# Side-chain substitutions in a nanobody designed against a BTB domain-containing protein

The target was a BTB domain-containing protein from *Caenorhabditis auriculariae*: MVFDCTVTLNVGGQLFYTRRSTLANRGENELYKIYSGQTMAESNGTYFIDRDPTLFRYILNYLRDGRVIFPDDPLIMAQLFQEAKALGLEELAEKISLSSKNATGYHDFKF

The starting binder was a 113-residue nanobody (VHH): EVQLVESGGGVVQPGGSLRLSCVASRIPVEESNTAWYRQTPGNQRDWLATINTDGSTNYADSVKGRFTVSRDNAKNTVYLQMNSLRPEDTALYYCRDIDYEYWGQGTLVTVSS

Predicted structure:
């Protein structure tokens, strides 16, 4: 039986909770370093990520599901691309950069 | 309740090899990620290598190609094989169970002529 604890991420001052195994789902990236032990927790047991939390829920859903749904908004796309690059999520960043599809009001990326 | 005990440290010449052992109690080593770290006085612990539950491994750039982490489930032991040792590898070496957040007491490696 593999133990899979809850991890607390502090993203720019906002707390997010997820399973440790979620951080390993999409290959090596900055979140994977928490899973592998390369990134150490702060003294209070949380893992600090020096990023804006506003779009981080999309990052976690990408890691959880290999799928992310978000509004077809050029600013959100640009900002999510920036976050994906910063966190080493190259597949996600590439798919955003190549997207020029007709708007249906949202994007639904599957990987 | 969970204990990790490192062993295998000692004094070696530059270019030498050592194998460190981390023996776990109360949990199977294959059910958690196990990592090796090292620490010199006045510095933070540096991550070196991890062996994951699925057997995959990760290495810090500073040791890649020289160190190999492995696991023997029958002995409930994780190993760090250290080759081509250098004076800068002198440190106290720790193993850690990442999922349970347990640390061993450390084993000292000294590389000097």
């Amino acid at each position: 039986m593999v133990f899979d604890c809850t991890v607390t991420l502090n993203v720019g001052g906002q707390l997010f909770y997820t399973r440790r195994s979620t951080l390993a789902n999409r290959g090596e990236n900055e979140l994977y370093k928490i899973y592998s032990g390369q990134t150490m927790a702060e003294s209070n047991g949380t893992y600090f990520i020096d990023r804006d939390p506003t779009l981080f829920r999309y990052i976690l859903n990408y890691l959880r599901d290999g799928r992310v749904i978000f509004p077809d908004d050029p600013l959100i796309m640009a900002q999510l691309f920036q976050e994906a690059k910063a966190l080493g999520l190259e597949e996600l960043a590439e798919k955003i950069s190549l997207s020029s599809k007709n708007a249906t009001g949202y994007h639904d990326f599957k990987f | 309740e969970v204990q990790l005990v490192e062993s295998g440290g000692g004094v070696v010449q530059p270019g030498g090899s050592l194998r460190l052992s981390c023996v776990a109690s109360r949990i199977p080593v294959e059910e958690s990620n196990t990592a090796w770290y090292r620490q010199t006085p006045g510095n933070q612990r540096d991550w070196l290598a991890t062996i994951n539950t699925d057997g995959s491994t990760n290495y810090a750039d500073s040791v890649k190609g020289r160190f190999t982490v492995s696991r023997d489930n029958a002995k409930n032991t994780v190993y760090l094989q250290m080759n081509s040792l250098r004076p800068e590898d002198t440190a106290l070496y720790y193993c850690r169970d990442i999922d349970y957040e347990y640390w061993g007491q450390g084993t000292l490696v000294t590389v000097s002529s």

Residues are numbered sequentially along each chain, not by an antibody scheme. All structures were generated computationally, and the effects on binding were predicted from them rather than measured.

The site comprised the target's N-terminal residues Met1 to Cys5, the helical residue Arg20, a helix and its flanking loops from Glu28 to Met40, and the strand residue Tyr47. In the starting design, CDR1 reached target Met1 and Tyr35, CDR2 met Glu28, Tyr32 and Ser36, and CDR3 contacted Phe3, Arg20, Ser36 and Gly37. Framework aromatics covered target Gly37, Gln38 and Met40. Each mutant was built on and compared with the template, meaning the best design up to that point.

## CDR2 and the Tyr32 helix

The first mutant combined E31D in CDR1 with N52F in CDR2, and its predicted effect was neutral. Asp31 kept the glutamate's contacts with target Met1 and added a backbone hydrogen bond to Phe3. Phe52 exchanged a hydrogen bond to target Tyr32 for packing against Tyr35 and Ser36. Binder Arg96 gained hydrogen bonds while Asn58 lost its hold on target Tyr32, so gains and losses may have cancelled. The template was unchanged.

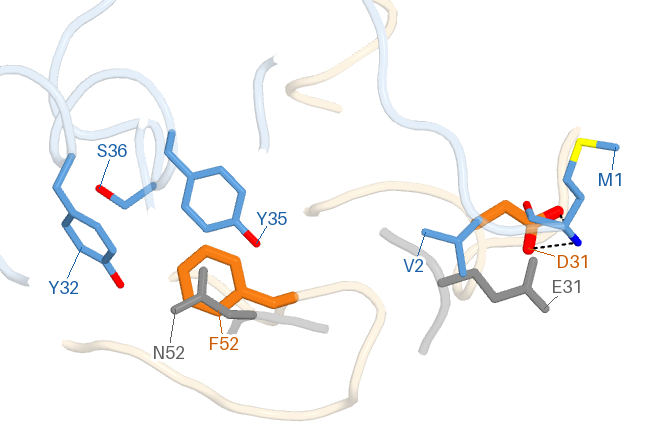
E31D and N52F are shown with old side chains in gray, new ones in orange, and target Met1, Tyr32, Tyr35 and Ser36 in blue. Only one of the repeated predictions is pictured each time, with dashes for its possible hydrogen bonds; only those that persist from model to model count as bonds in the text.

Pairing N52F with N58K, also in CDR2, had a positive predicted effect. Phe52 again lay against target Tyr35 and Ser36. Lys58 replaced the asparagine's hydrogen bonds to target Glu28 and Tyr32 with a salt bridge to Glu28, while still resting on Tyr32. Lysine plausibly suited this spot because it offers both a positive tip for the acid and a hydrocarbon stem for the ring. This mutant became the template.

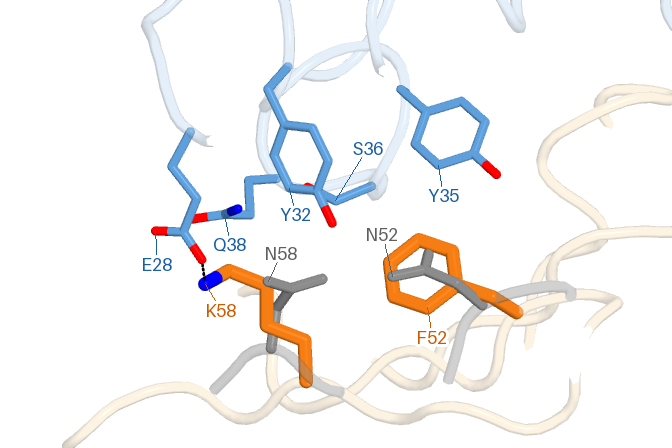
N58K and N52F are shown with target Glu28, Tyr32, Tyr35 and Ser36.

## The N-terminal segment and the helix face

For N33V in CDR1 with Y100I in CDR3, the predicted effect was negative. Residue 33 only grazed target Tyr35 as either asparagine or valine, and Ile100 leaned on target Phe3 as the tyrosine had. The contacts did not explain the decline.

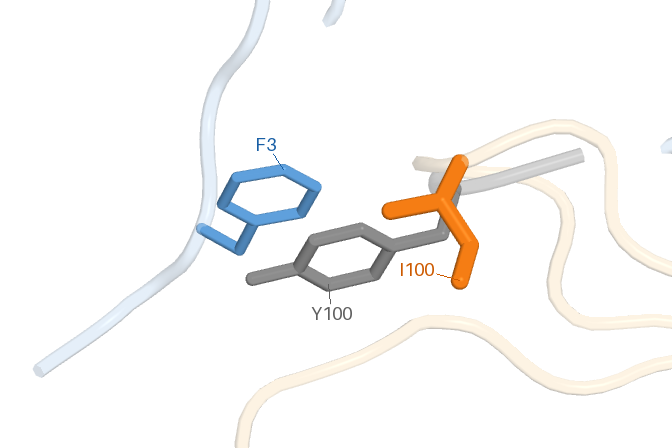
Y100I is shown beside target Phe3.

E31D together with the CDR3 substitution D99E made essentially no predicted difference. Asp31 added hydrogen bonds to the target's N-terminal backbone and contact with Phe3. The longer Glu99 retained the salt bridge to target Arg20 and the packing against Phe3, and also reached Cys5. Both positions appeared to accept either acid, and neither change was carried forward.

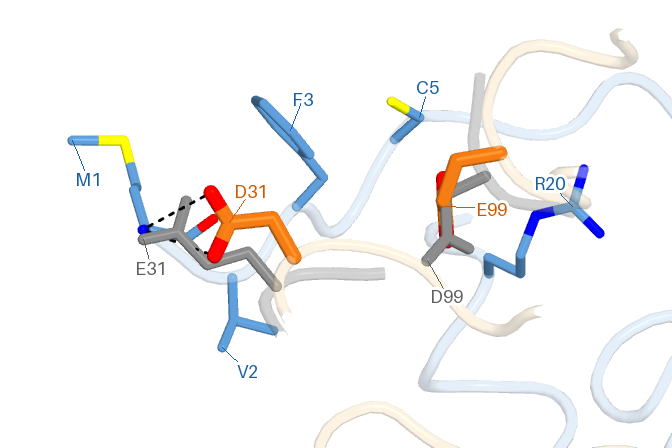
D99E and E31D are shown with target Met1, Phe3, Cys5 and Arg20.

A strongly negative predicted effect followed from K58Y with D99Y. In the template, Lys58 paired with target Glu28 and Asp99 with target Arg20, and uncharged tyrosines can form neither salt bridge. That loss was a possible cause, but the mutant could not be placed reliably on the target, so its contacts were unknown.

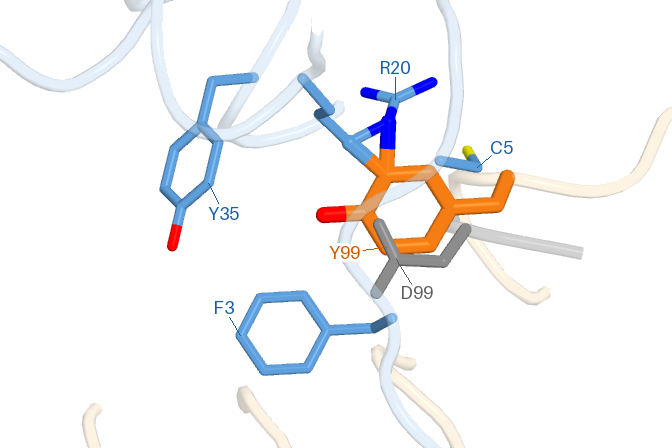
D99Y is shown with target Phe3, Cys5, Arg20 and Tyr35.

When N33V was combined with F52W, the predicted effect was strongly negative. Val33 made no consistent contact, whereas Trp52 kept the packing against target Tyr35 and Ser36 and added a hydrogen bond to Tyr35. Binder Glu101 also gained a salt bridge to target Arg20. These gains left the result unexplained, although the larger indole ring may have fitted the helix surface poorly.

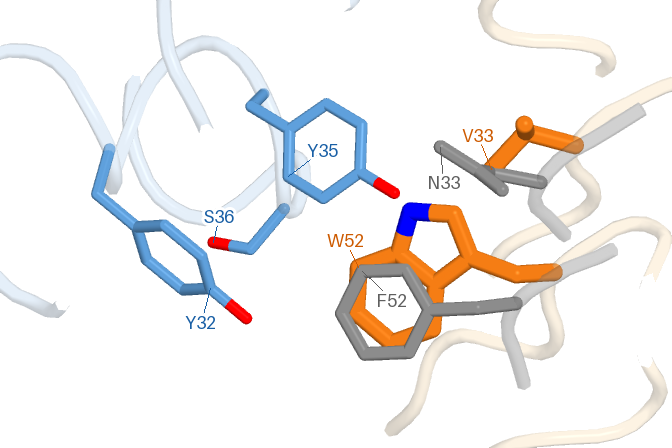
F52W and N33V are shown with target Tyr32, Tyr35 and Ser36.

The mutant carrying E31D and K58G had a negative predicted effect. Asp31 traded packing against target Met1 for hydrogen bonds to the backbone of Met1 and Phe3. Glycine, having no side chain, gave up both the salt bridge to target Glu28 and the contact with Tyr32. Since E31D had appeared in neutral mutants, removing the lysine was the likelier cause.

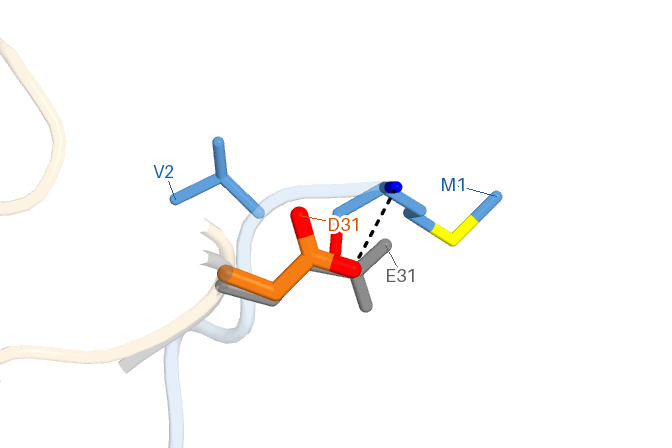
E31D is shown beside target Met1 and Val2.

With F52W and Y100L, the predicted effect was large and negative. Leu100 preserved the tyrosine's contact with target Phe3, and Trp52 again added a hydrogen bond to Tyr35 without losing its packing. Tryptophan had now fared badly with two different partners, suggesting that the extra bond did not make up for its bulk.

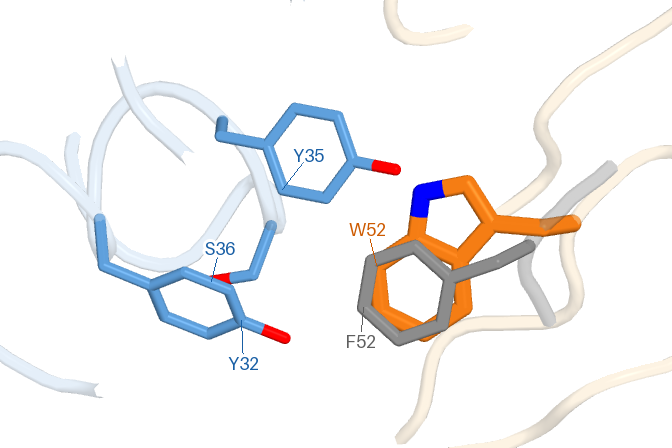
F52W is shown against target Tyr32, Tyr35 and Ser36.

E31D with Y100F was neutral in its predicted effect. Asp31 spread its contacts across target Met1, Val2 and Phe3, and Phe100 touched Cys5 as well as Phe3. Binder Ile27 also reached target Phe3. The tyrosine hydroxyl thus seemed dispensable, but the added contacts brought no evident advantage, and the template was retained.

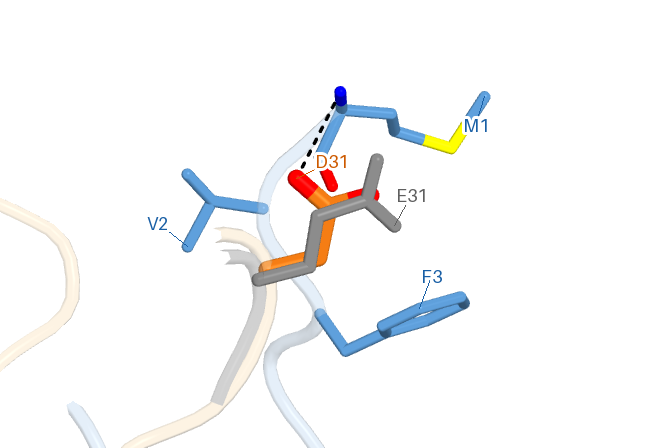
E31D is shown with target Met1, Val2 and Phe3.

## The surroundings of Arg20

Combining E31S with I98R in CDR3 produced a strongly negative predicted effect. Ser31 lost the packing against target Met1 and made a backbone hydrogen bond to Phe3. Ile98 had rested against target Arg20 and Gly37, whereas Arg98 brought a second positive charge close to Arg20. Repulsion probably contributed, and may explain why binder Arg96 and Tyr100 lost their respective contacts with target Tyr47 and Phe3.

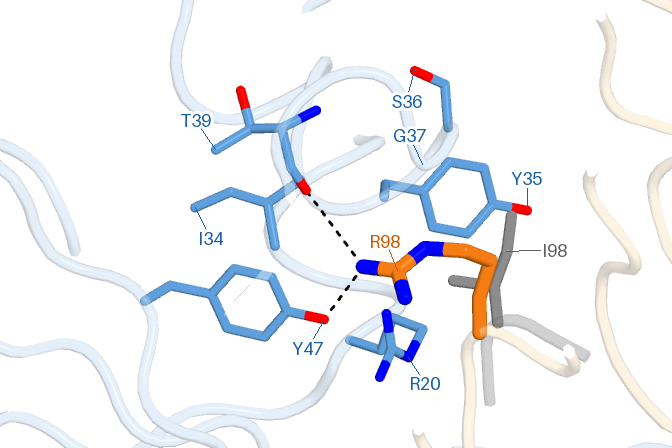
I98R is shown with target Arg20, Tyr35, Gly37 and Tyr47.

The predicted effect of K58F with I98Q was strongly negative. Phenylalanine removed the charge that had paired with target Glu28, and glutamine put a polar amide where isoleucine had packed against Arg20 and Gly37. Either change could have mattered, but modelling gave no dependable arrangement of the complex from which to judge.

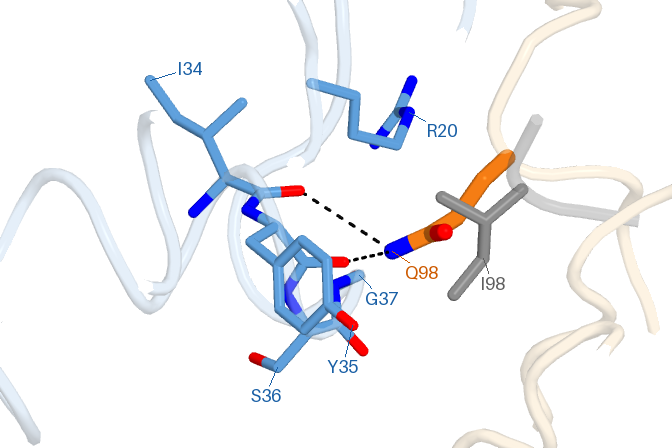
I98Q is shown with target Arg20 and the stretch from Ile34 to Gly37.

N33D and Y100L together gave a positive predicted effect. Where Asn33 had only brushed target Tyr35, Asp33 packed against Arg20 and formed a salt bridge with it, joining binder Asp99 at that arginine. Leu100 maintained the contact with target Phe3, while binder Ile98 lost its contact with Gly37. The new charge pair was a plausible source of the gain, though neither substitution was tested alone. Both were carried forward in the new template.

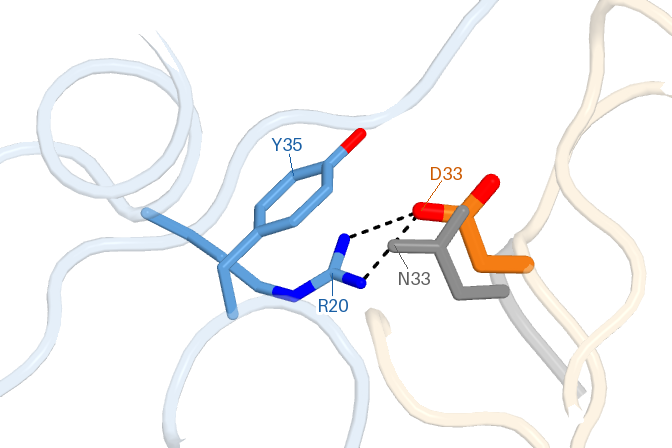
N33D is shown with target Arg20 and Tyr35.

## CDR1 and CDR2 at Met1, Tyr35 and Ser36

For E31L with the CDR2 substitution T50L, the prediction was a large negative effect. Glu31 had contacted target Met1 and Phe3, and Leu31 shifted to Met1 and Val2. Leu50 touched target Ser36 but lacked the hydroxyl with which threonine could bond to its backbone. Binder Trp47 gained a bond to that backbone, yet Trp47, Phe52 and Arg96 lost contacts with target Gly37, Ser36 and Tyr47, respectively. The leucines may therefore have disturbed the wider fit.

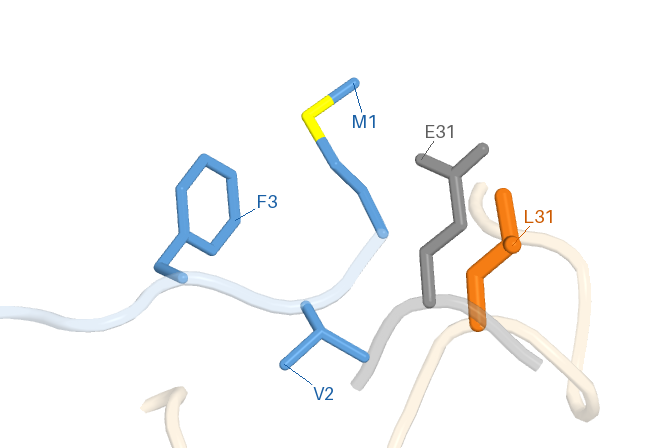
E31L is shown with target Met1, Val2 and Phe3.

F52L accompanied by R96Q in CDR3 had a strongly negative predicted effect. Leu52 still met target Tyr35 but no longer covered Ser36, and the shorter Gln96 lost the arginine's hydrogen bond to target Tyr47. New packing by binder Ile98 and Asp99 apparently did not compensate.

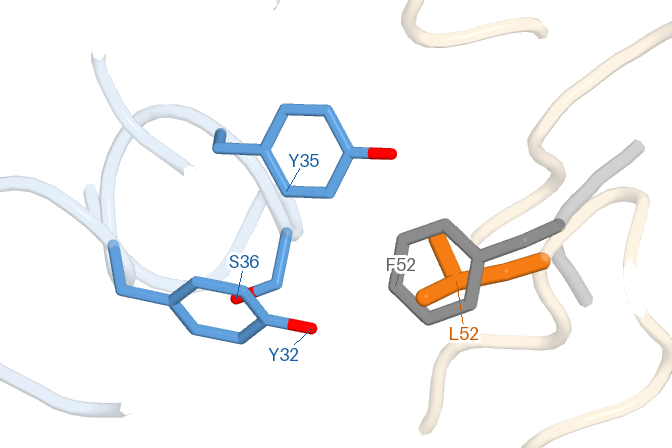
F52L is shown with target Tyr32, Tyr35 and Ser36.

When F52L was paired with S32A in CDR1, the predicted effect was negative. Ala32 lost the serine's marginal contact with target Phe3, and Leu52 again missed Ser36, suggesting that a flat phenyl ring spanned this helix better than a branched chain. The decline was milder than in the preceding mutant, consistent with a contribution from binder Arg96.

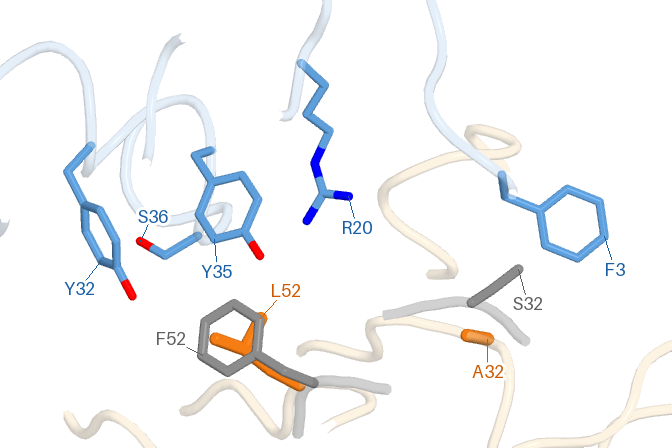
F52L and S32A are shown with target Phe3, Arg20, Tyr35 and Ser36.

## Charge pairs at Arg20 and Glu28

Exchanging the CDR1 acids through E31D and D33E led to a negative predicted effect. Asp31 held on to target Met1 but lost the glutamate's packing and backbone bond with Phe3. Glu33 kept the salt bridge to target Arg20 but no longer packed against it. Because charge was conserved, side-chain length probably mattered at one or both positions.

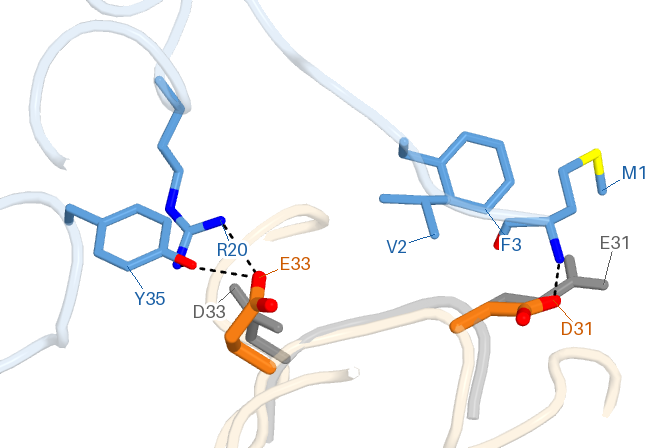
E31D and D33E are shown with target Met1, Phe3, Arg20 and Tyr35.

The CDR3 pair I98S and D99W had a large negative predicted effect. The small Ser98 scarcely reached target Arg20, and Trp99 touched Cys5 in place of the aspartate's contacts with Arg20 and Phe3. Binder Asp33 also stopped packing against Arg20, and Arg96 lost its bond to target Tyr47. Stripping both nonpolar and charged partners from Arg20 was a likely cause.

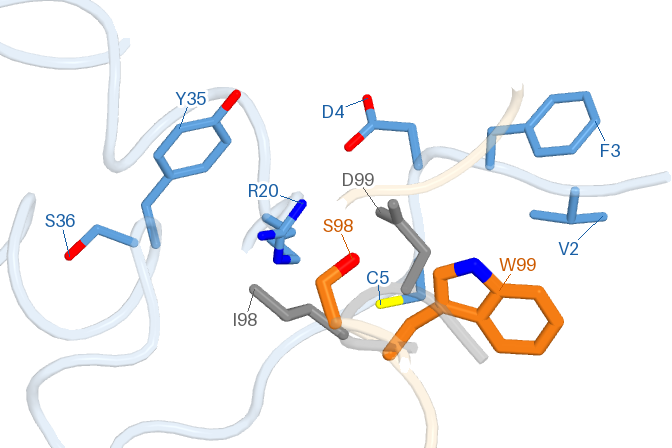
D99W and I98S are shown with target Phe3, Cys5, Arg20 and Tyr35.

With K58Y and D99I, the predicted effect was negative. Tyr58 packed against target Glu28 and Tyr32 and hydrogen-bonded to Glu28, but could not replace the salt bridge. Ile99 lost the aspartate's salt bridge and its contact with target Phe3, and lay against Arg20, where binder Asp33 and Ile98 ceased to pack. Uncharged contacts seemed to be poor replacements for the charge pairs.

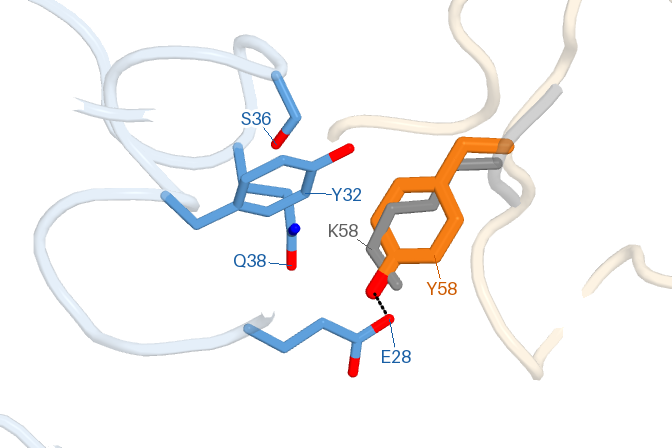
K58Y is shown with target Glu28, Tyr32, Ser36 and Gln38.

## The complete interface

The best design carried N33D, N52F, N58K and Y100L, whose combined predicted effect relative to the starting nanobody was strongly positive. Its interface was modelled with confidence.

Its sequence was: EVQLVESGGGVVQPGGSLRLSCVASRIPVEESDTAWYRQTPGNQRDWLATIFTDGSTKYADSVKGRFTVSRDNAKNTVYLQMNSLRPEDTALYYCRDIDLEYWGQGTLVTVSS

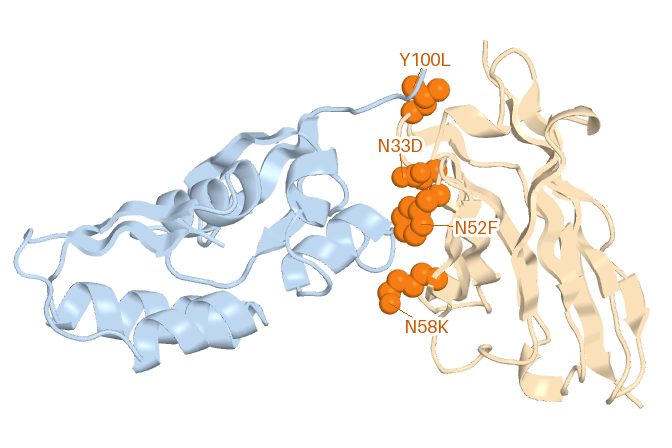
The whole final complex is shown with the target in pale blue, the binder in pale orange and the side chains that differ from the start as orange spheres.

The predictions favored a binder that complemented the target's charges at Arg20 and Glu28. Around Arg20, this meant aspartate at binder position 33, an acid at 99 and the nonpolar isoleucine at 98. At position 58 it meant lysine, which paired with target Glu28 while lying on Tyr32. Phenylalanine at 52 covered target Tyr35 and Ser36, and leucine or an aromatic ring at 100 met Phe3. The favored design also kept an acid at 31 against the target's N-terminus, hydrogen bonds from Thr50 and Arg96 to target Ser36 and Tyr47, and the unvaried framework aromatics Tyr37, Trp47 and Trp103 over target Gly37, Gln38 and Met40.

The predictions disfavored mutants with a positive or polar residue at 98, an uncharged replacement for Lys58 or Asp99, tryptophan or leucine at 52, valine or glutamate at 33, or loss of the hydrogen-bonding side chains at 50 and 96. Because substitutions were made in pairs, these preferences for individual positions remained inferences.